Changing a helical minibinder against Daphnia apolipoprotein D

The surface this binder covers on apolipoprotein D from Daphnia is largely hydrophobic, made of isoleucine, phenylalanine, leucine, valine and methionine side chains, many of them on loops. A 63-residue minibinder lays two helices across it. All structures and binding outcomes described here come from computation, not experiment.

The target sequence is: MSLNYSLRWVFLLVAVGLFRRTKSQIFTIGSCPNPSVVSDFEVDQYLGKWYYNRNYFSIFKTGLDCTTVEYTMNEDEITIKIEGFLINNKKKKTTFGKARVVTSGKLTVTFIPNALTQGAENYWILDTDYTSYAVVWNCFPHGVMYSSTAWILTRERNPSSATIDLALAAFEKNDIDQTKLKLVNQQDCE

The starting binder is: QDDEILEKMIKQLFRAYKLHIKIMTAAVKSGMPKEELDILNEKMNGILKKMQRAIDEYEELNQ

Structure prediction before any mutation:
Amino acid sequence: MSLNYSLRWVFLLVAVGLFRRTKSQIFTIGSCPNPSVVSDFEVDQYLGKWYYNRNYFSIFKTGLDCTTVEYTMNEDEITIKIEGFLINNKKKKTTFGKARVVTSGKLTVTFIPNALTQGAENYWILDTDYTSYAVVWNCFPHGVMYSSTAWILTRERNPSSATIDLALAAFEKNDIDQTKLKLVNQQDCE
Amino acid sequence: QDDEILEKMIKQLFRAYKLHIKIMTAAVKSGMPKEELDILNEKMNGILKKMQRAIDEYEELNQ
Repeated sequence: MSLNYSLRWVFLLVAVGLFRRTKSQIFTIGSCPNPSVVSDFEVDQYLGKWYYNRNYFSIFKTGLDCTTVEYTMNEDEITIKIEGFLINNKKKKTTFGKARVVTSGKLTVTFIPNALTQGAENYWILDTDYTSYAVVWNCFPHGVMYSSTAWILTRERNPSSATIDLALAAFEKNDIDQTKLKLVNQQDCE
Repeated sequence: QDDEILEKMIKQLFRAYKLHIKIMTAAVKSGMPKEELDILNEKMNGILKKMQRAIDEYEELNQ
């Protein structure tokens, strides 16, 4: 067997790593879709810690391993703390934000500070059982185009396949492209 | 000004996003066929991915 097979294997491993680091928001021609959101959203049950399991590209979270988010209530506002480690050097990165409920299942989020943020972002909860998973989506219209992102949050760092199947069903129900989801590295996060 | 180069690269990426939208808007208004719109959009998305890669590589070298 030739050296070419070994080089191709190395290129595949590098491409996968670079792909996770370099994915960006993708613009789609058309208008934002209008997926169904969770009814009768219970903010108190949603608070606490979640692990990022899978996500679309996000410029704000690109290149992070072991990404977590914690939601806490401070009076009438939800405080957001996102933490992760930068790939390759394990340097911790922490981002803070605020969320407000607009209507049941639809929130807005503002992060502080971020040069790429254009103000408040939509935060639509498509489905959650509060105790194992949540499916979140947003969409930002740009005239004839839109950009969107989606992610799966889990209460456990390494959830069961049954939990992930429930989350993926929300994507299928709403015709949201699950092939854009990439697994977040949650290994060796200590 | 802890990292003016990184900040400039991020601002340039944001300007590229705006240009992408502007060009696609003009192409739609000019009546460009859907197949050509899709090809143009994919090429421009490719440019954005390359710019994001440059930012990621810069961060790795300067952390």

On the binder's first helix, I10 and F14 rest against target L116, and L13 meets target I59. Binder Y17, H20, I21, M24 and V28 cover a patch formed by the target's F27, I29, H142, V144 and M145. On the second helix, N41 and N45 hydrogen bond to the backbone of target F27, while L48, K49 and Q52 meet the target's F27, I26 and I59, respectively. Each variant is compared with the reference, the best design up to that point, which is initially this starting binder.

The first variant combines M24W in the first helix with D38T in the second, and it ranks lower. M24 lies against the target's I29 and M145, whereas D38 only grazes I29. The model cannot place the variant reliably, so its new contacts are unknown. Tryptophan may be too bulky for the methionine's site, but the two changes cannot be separated.

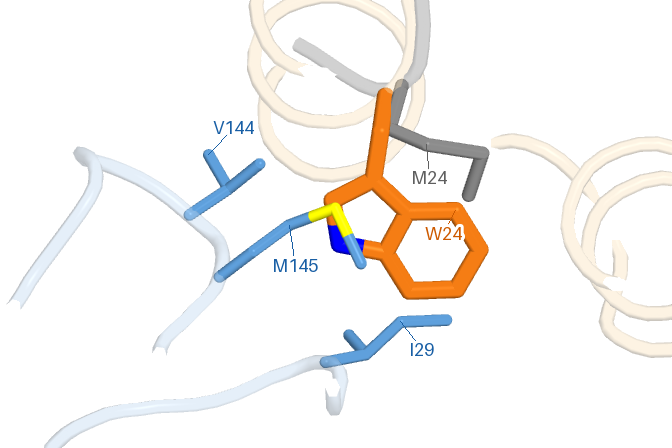
M24W overlaid on the reference pose near target I29, V144 and M145, with the old side chain gray, the new one orange and target residues blue. Only one of the repeated predictions is pictured each time, with dashes for its possible hydrogen bonds; the text counts only contacts that most of the models share.

I10Q, early in the first helix, is predicted to bind much more tightly. Glutamine keeps the isoleucine's contact with target L116, but the binder shifts, and its L13, F14 and Y17 all reach target F60. The benefit plausibly comes from this repositioning, since a polar amide is no obvious improvement beside a leucine. This variant becomes the reference.

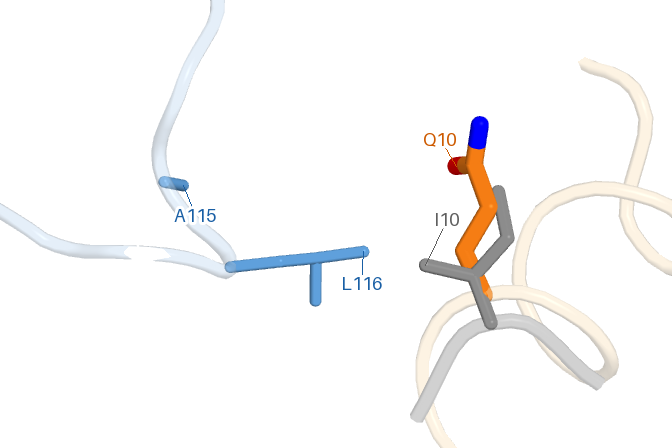
I10Q beside target A115 and L116.

With M24F, the binder is less likely to bind, by the model. Phenylalanine retains the target's I29 and M145 and adds V144, but binder N41 loses touch with I29. A rigid ring may crowd a site that flexible methionine fits, so reaching another target residue is not necessarily a gain.

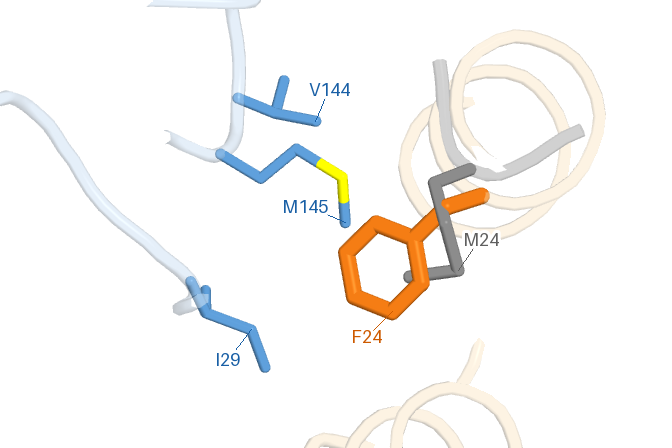
M24F among target I29, V144 and M145.

H20N, in the middle of the first helix, leaves the ranking about the same. Histidine contacts target F27 and M145, and the smaller asparagine keeps only F27. Binder N41 and L48 also lose contacts with target I29 and I59, respectively. The histidine ring appears dispensable, but without an improvement the reference stays.

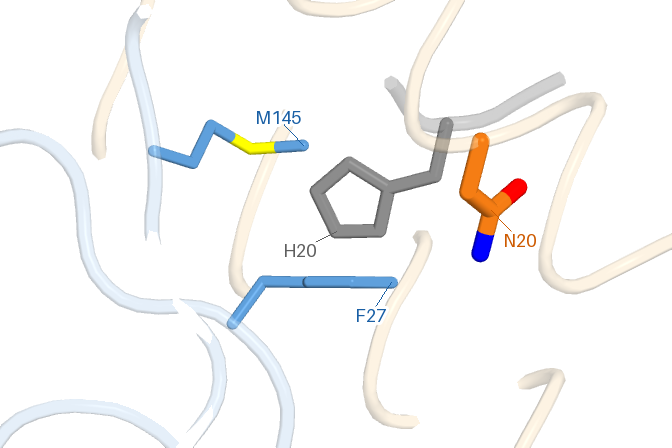
H20N next to target F27 and M145.

Next comes L13F in the first helix, with little difference in predicted binding. The side chain exchanges target F60 for F57 while keeping I59. As the pose moves, binder Q10 gains a hydrogen bond to target T62, but binder Y17 and L48 lose hydrophobic contacts. The gains and losses may roughly cancel, and leucine is retained.

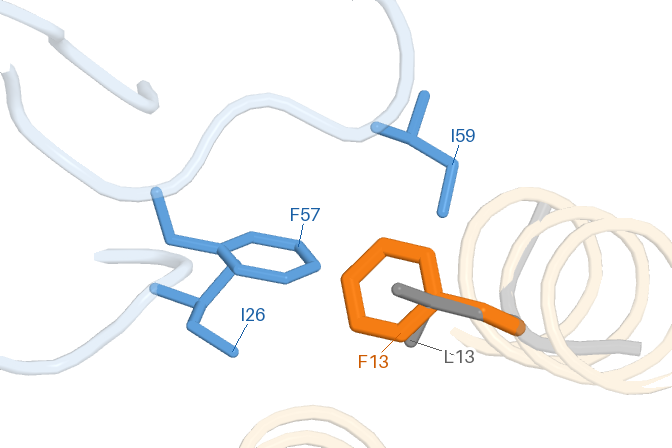
L13F near target I26, F57 and I59, with the old binder overlaid on the new pose.

Pairing L13M with T25E, both in the first helix, gives a variant that is far inferior by the score. Methionine keeps target I59 but loses F60, and binder Q52 loses its hydrogen bond to the F60 backbone. T25 only brushes target V144, and glutamate makes similarly faint contact with H142, G143 and V144. Poorer packing or an unpaired charge near hydrophobic groups could be responsible.

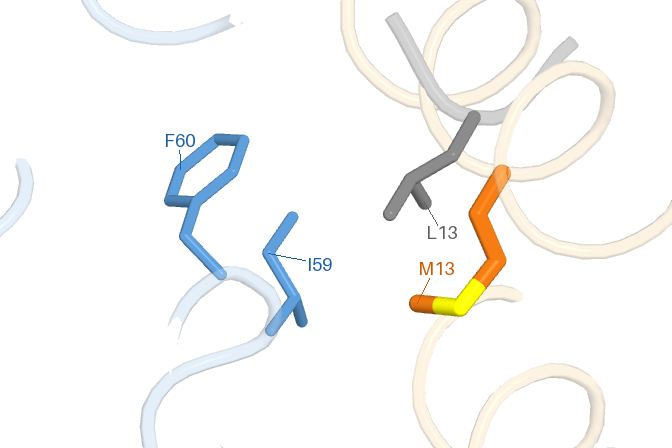
L13M beside target I59 and F60.

L48A, in the second helix, is predicted to bind much more weakly. Leucine bridges the target's I26, F27 and I59, whereas alanine scarcely reaches S24. The binder moves, its L13 and Y17 leave target F60, and Y17 loses a hydrogen bond to target H142. The leucine probably serves as a hydrophobic anchor that a methyl group cannot replace.

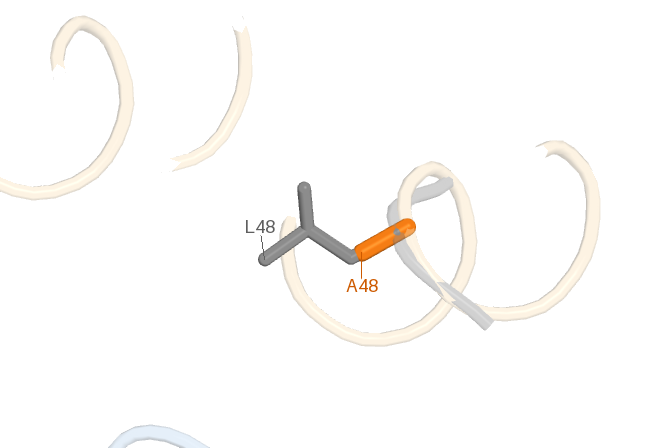
L48A with the old binder overlaid on the new pose and no target residue close enough to draw.

A variant with M24V in the first helix and E60A near the end of the second ranks higher. Valine preserves the contacts with target I29 and M145 using a smaller side chain. Alanine gives up the glutamate's hydrogen bond and packing with target N88 but keeps a backbone hydrogen bond to N89, and neighboring binder E59 gains contact with target L86. A compact residue at 24 is consistent with the poor showing of aromatics there, although neither change can be credited alone. Both enter the reference.

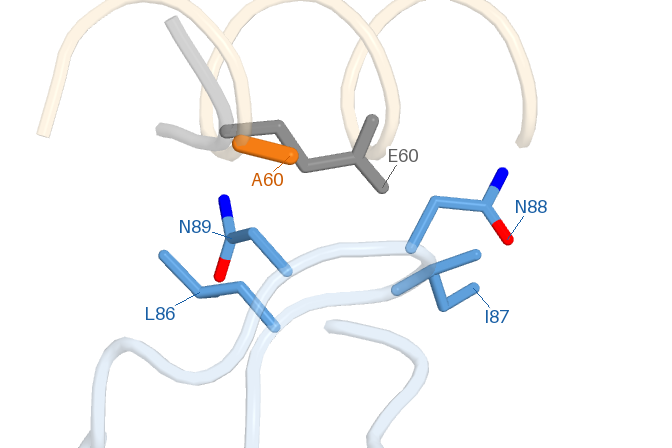
E60A alongside target L86, I87, N88 and N89.

Q10Y in the first helix together with L37F in the second is much less likely to bind, by the model. Tyrosine adds target N114 to the L116 contact, and phenylalanine turns a marginal approach to target I29 into packing with I29 and M145. However, the pose shifts, binder H20 and I21 lose M145, and binder V24 loses I29. The new rings may gain their contacts by displacing residues that already fit.

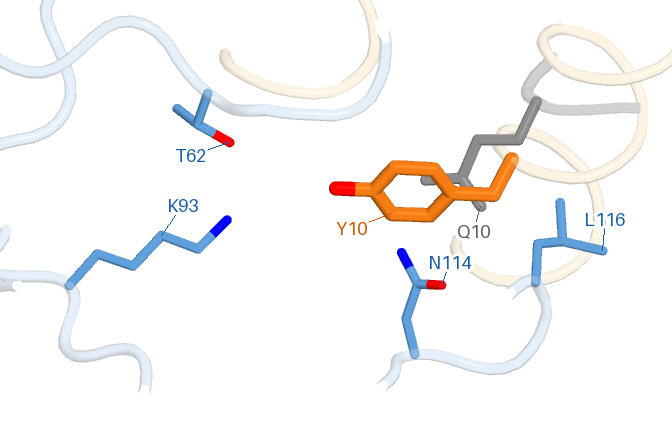
Q10Y near target T62, K93, N114 and L116.

H20F ranks far lower. Where histidine sits against target F27 and M145, phenylalanine keeps only a faint contact with M145. New contacts from binder K49 to target S24 and I26 do not make up for it. Since asparagine was tolerated on the earlier reference, the position seems to accept a modest polar group better than a larger hydrophobic ring.

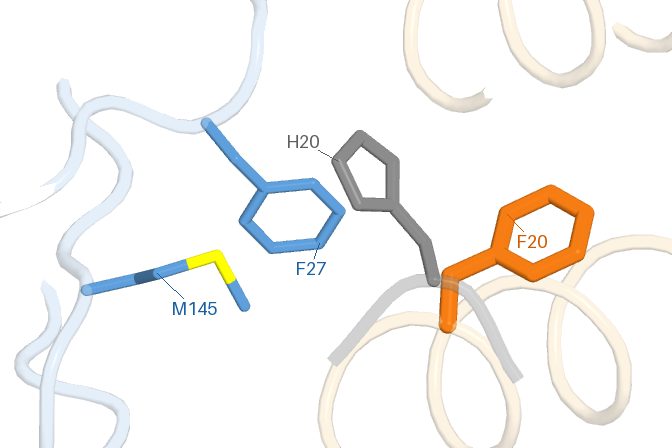
H20F next to target F27 and M145.

Shortening a side chain late in the second helix with E59D leaves predicted binding essentially unchanged. Aspartate keeps the salt bridge to target K93 but loses the hydrogen bond to T62 and the contact with L86. Those two interactions apparently add little, and the reference keeps glutamate.

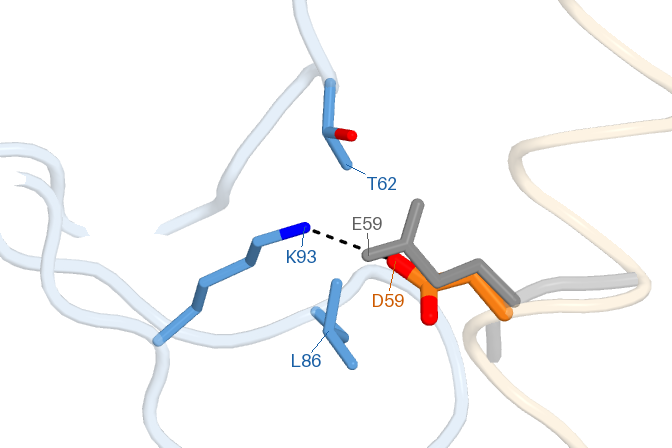
E59D among target T62, L86 and K93.

L13F is tried again, now alongside the inherited V24 and A60, and is far inferior by the score. The side chain moves from target F60 to I59 as the binder shifts. Binder Y17 loses F60, L48 loses I59, and Q52 loses its hydrogen bond to the F60 backbone. The contacts do not fully explain the contrast with the earlier result, but a change tolerated in one sequence can evidently be costly in a close relative.

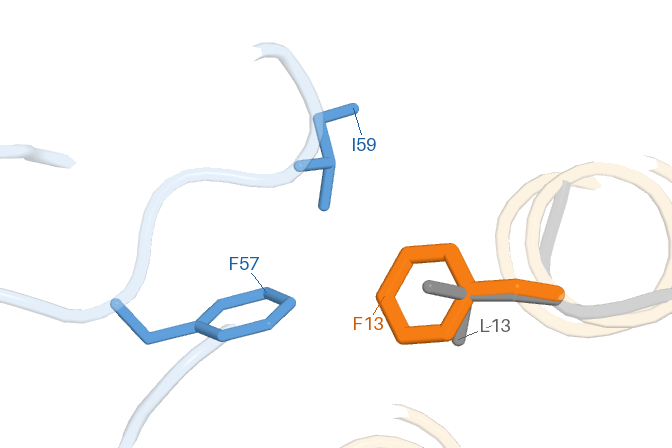
L13F near target F57 and I59, with the old binder overlaid on the new pose.

For I21F, in the first helix, the prediction is much weaker binding. Isoleucine touches the target's F27, H142 and M145, while phenylalanine loses F27 and the pose changes. The branched aliphatic side chain probably fits between these three in a way that a flat ring cannot.

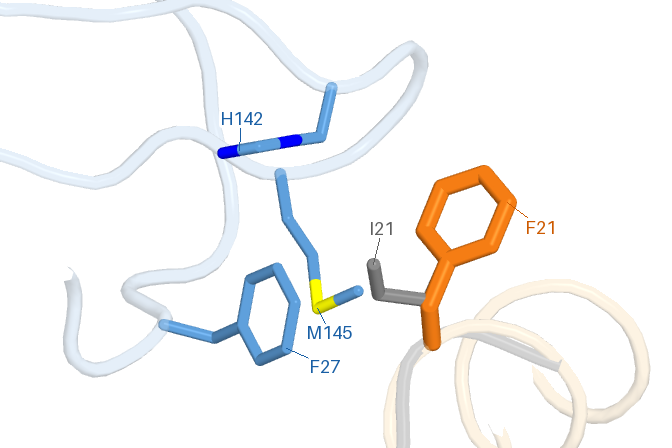
I21F by target F27, H142 and M145, with the old binder overlaid on the new pose.

L37M and L48F, both in the second helix, together rank far lower. Methionine makes fuller contact with target I29, but phenylalanine at 48 abandons target I26 and F27, lying against F57 and I59 instead. In the shifted pose, binder Y17 gains a hydrogen bond to target S147, yet it and L13 lose F60, and binder H20 loses M145. Taken with L48A, this suggests that position 48 prefers leucine's size, though L37M may share the blame.

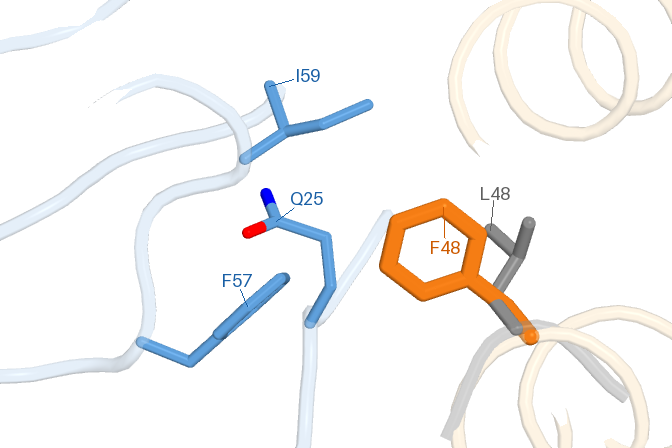
L48F near target Q25, F57 and I59, with the old binder overlaid on the new pose.

Q52E, in the second helix, is more likely to bind, by the model. Glutamine contacts target F57 and I59 and hydrogen bonds to the F60 backbone. Glutamate, which has no side-chain hydrogen bond donor, lies against I26 and F57 instead. The binder shifts so that its L13, F14 and Y17 leave F60, while its D3 reaches target N88 and its Q10 meets target I59 and hydrogen bonds to T62. The new arrangement may matter more than the charge, which has no evident partner. Q52E joins the reference.

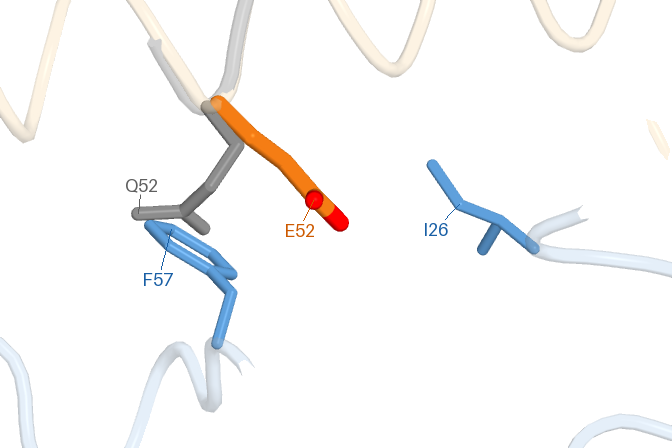
Q52E beside target I26 and F57, with the old binder overlaid on the new pose.

E35D, at the start of the second helix, is about equal by the score. Neither acid makes lasting contact with the target, which likely explains the indifference. Elsewhere, binder E42 gains a salt bridge to target K23 and binder E59 meets target G63, without evident benefit. The change is not kept.

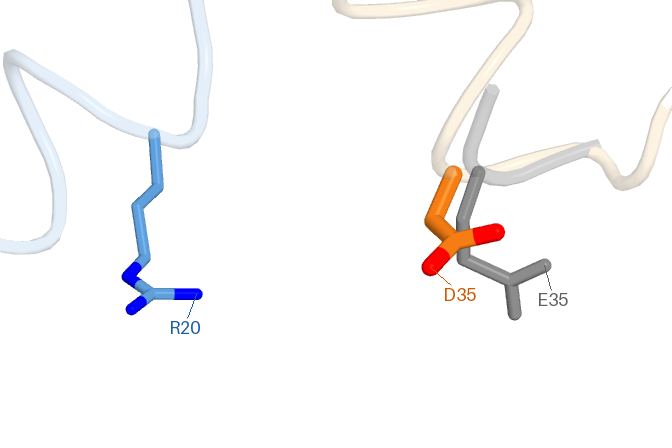
E35D with target R20.

Two conservative changes in the second helix, D38E and I55V, also rank about level with the reference. Either acid at 38 just skims target I29, and valine at 55 retains the isoleucine's contacts with target F57 and T62. With chemistry and contacts preserved, there seems little to gain or lose, and the reference stands.

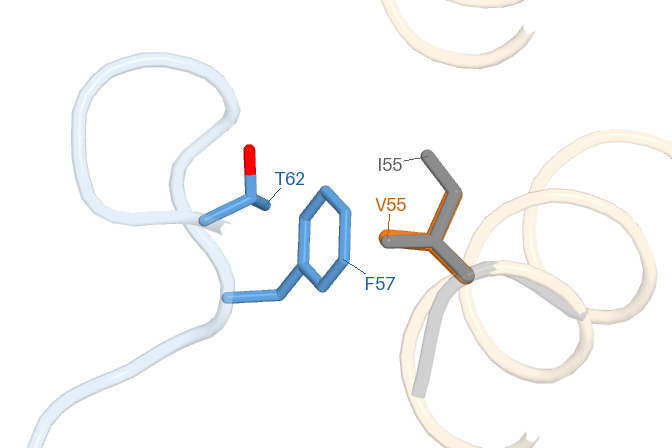
I55V against target F57 and T62.

N41G, in the second helix, is predicted to bind more weakly. Asparagine hydrogen bonds to the backbone of target F27 and rests against I29. Glycine does neither, and binder H20 also loses target M145. The missing hydrogen bond is a likely cost, and glycine may loosen the helix as well.

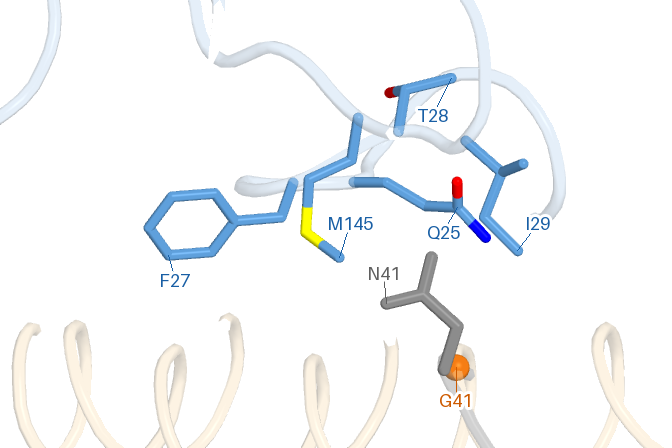
N41G near target Q25, F27, T28, I29 and M145.

The best design overall carries I10Q, M24V, Q52E and E60A. It ranks far higher than the starting binder, and its interface is modelled with confidence.

Its sequence is: QDDEILEKMQKQLFRAYKLHIKIVTAAVKSGMPKEELDILNEKMNGILKKMERAIDEYEALNQ

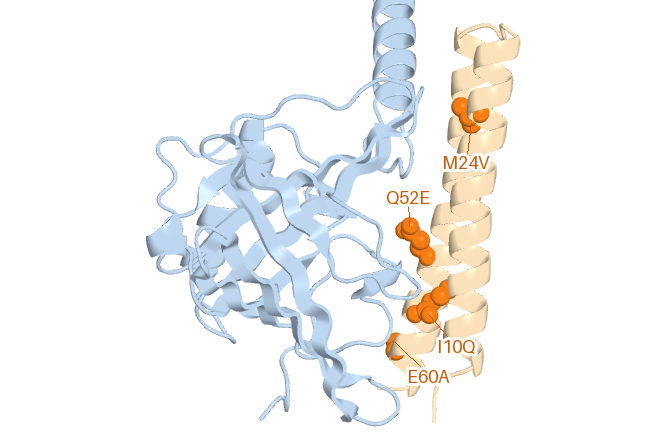
The final complex, with the target pale blue, the binder pale orange and side chains that differ from the start as orange spheres.

The predictions favor a binder that covers the target's I26, F27, I29 and M145 with side chains of moderate size: leucine at binder position 48, isoleucine at 21, a compact aliphatic residue such as valine at 24, and histidine or asparagine at 20. Binder N41 and N45 supply amides for the target backbone around F27, although only N41 was tested. Toward the target's F57, I59 and T62, the favored binder residues are glutamine at 10, leucine at 13 and glutamate at 52, with isoleucine or valine at 55. Binder positions 35, 38 and 59 appear to accept either acid.

The predictions argue against stripping the side chains from binder positions 41 and 48, and against adding aromatic bulk. No variant that introduces an aromatic ring ranks higher, even when the ring makes new contacts. In the model, this hydrophobic surface responds best to close-fitting side chains that let their neighbors keep their places.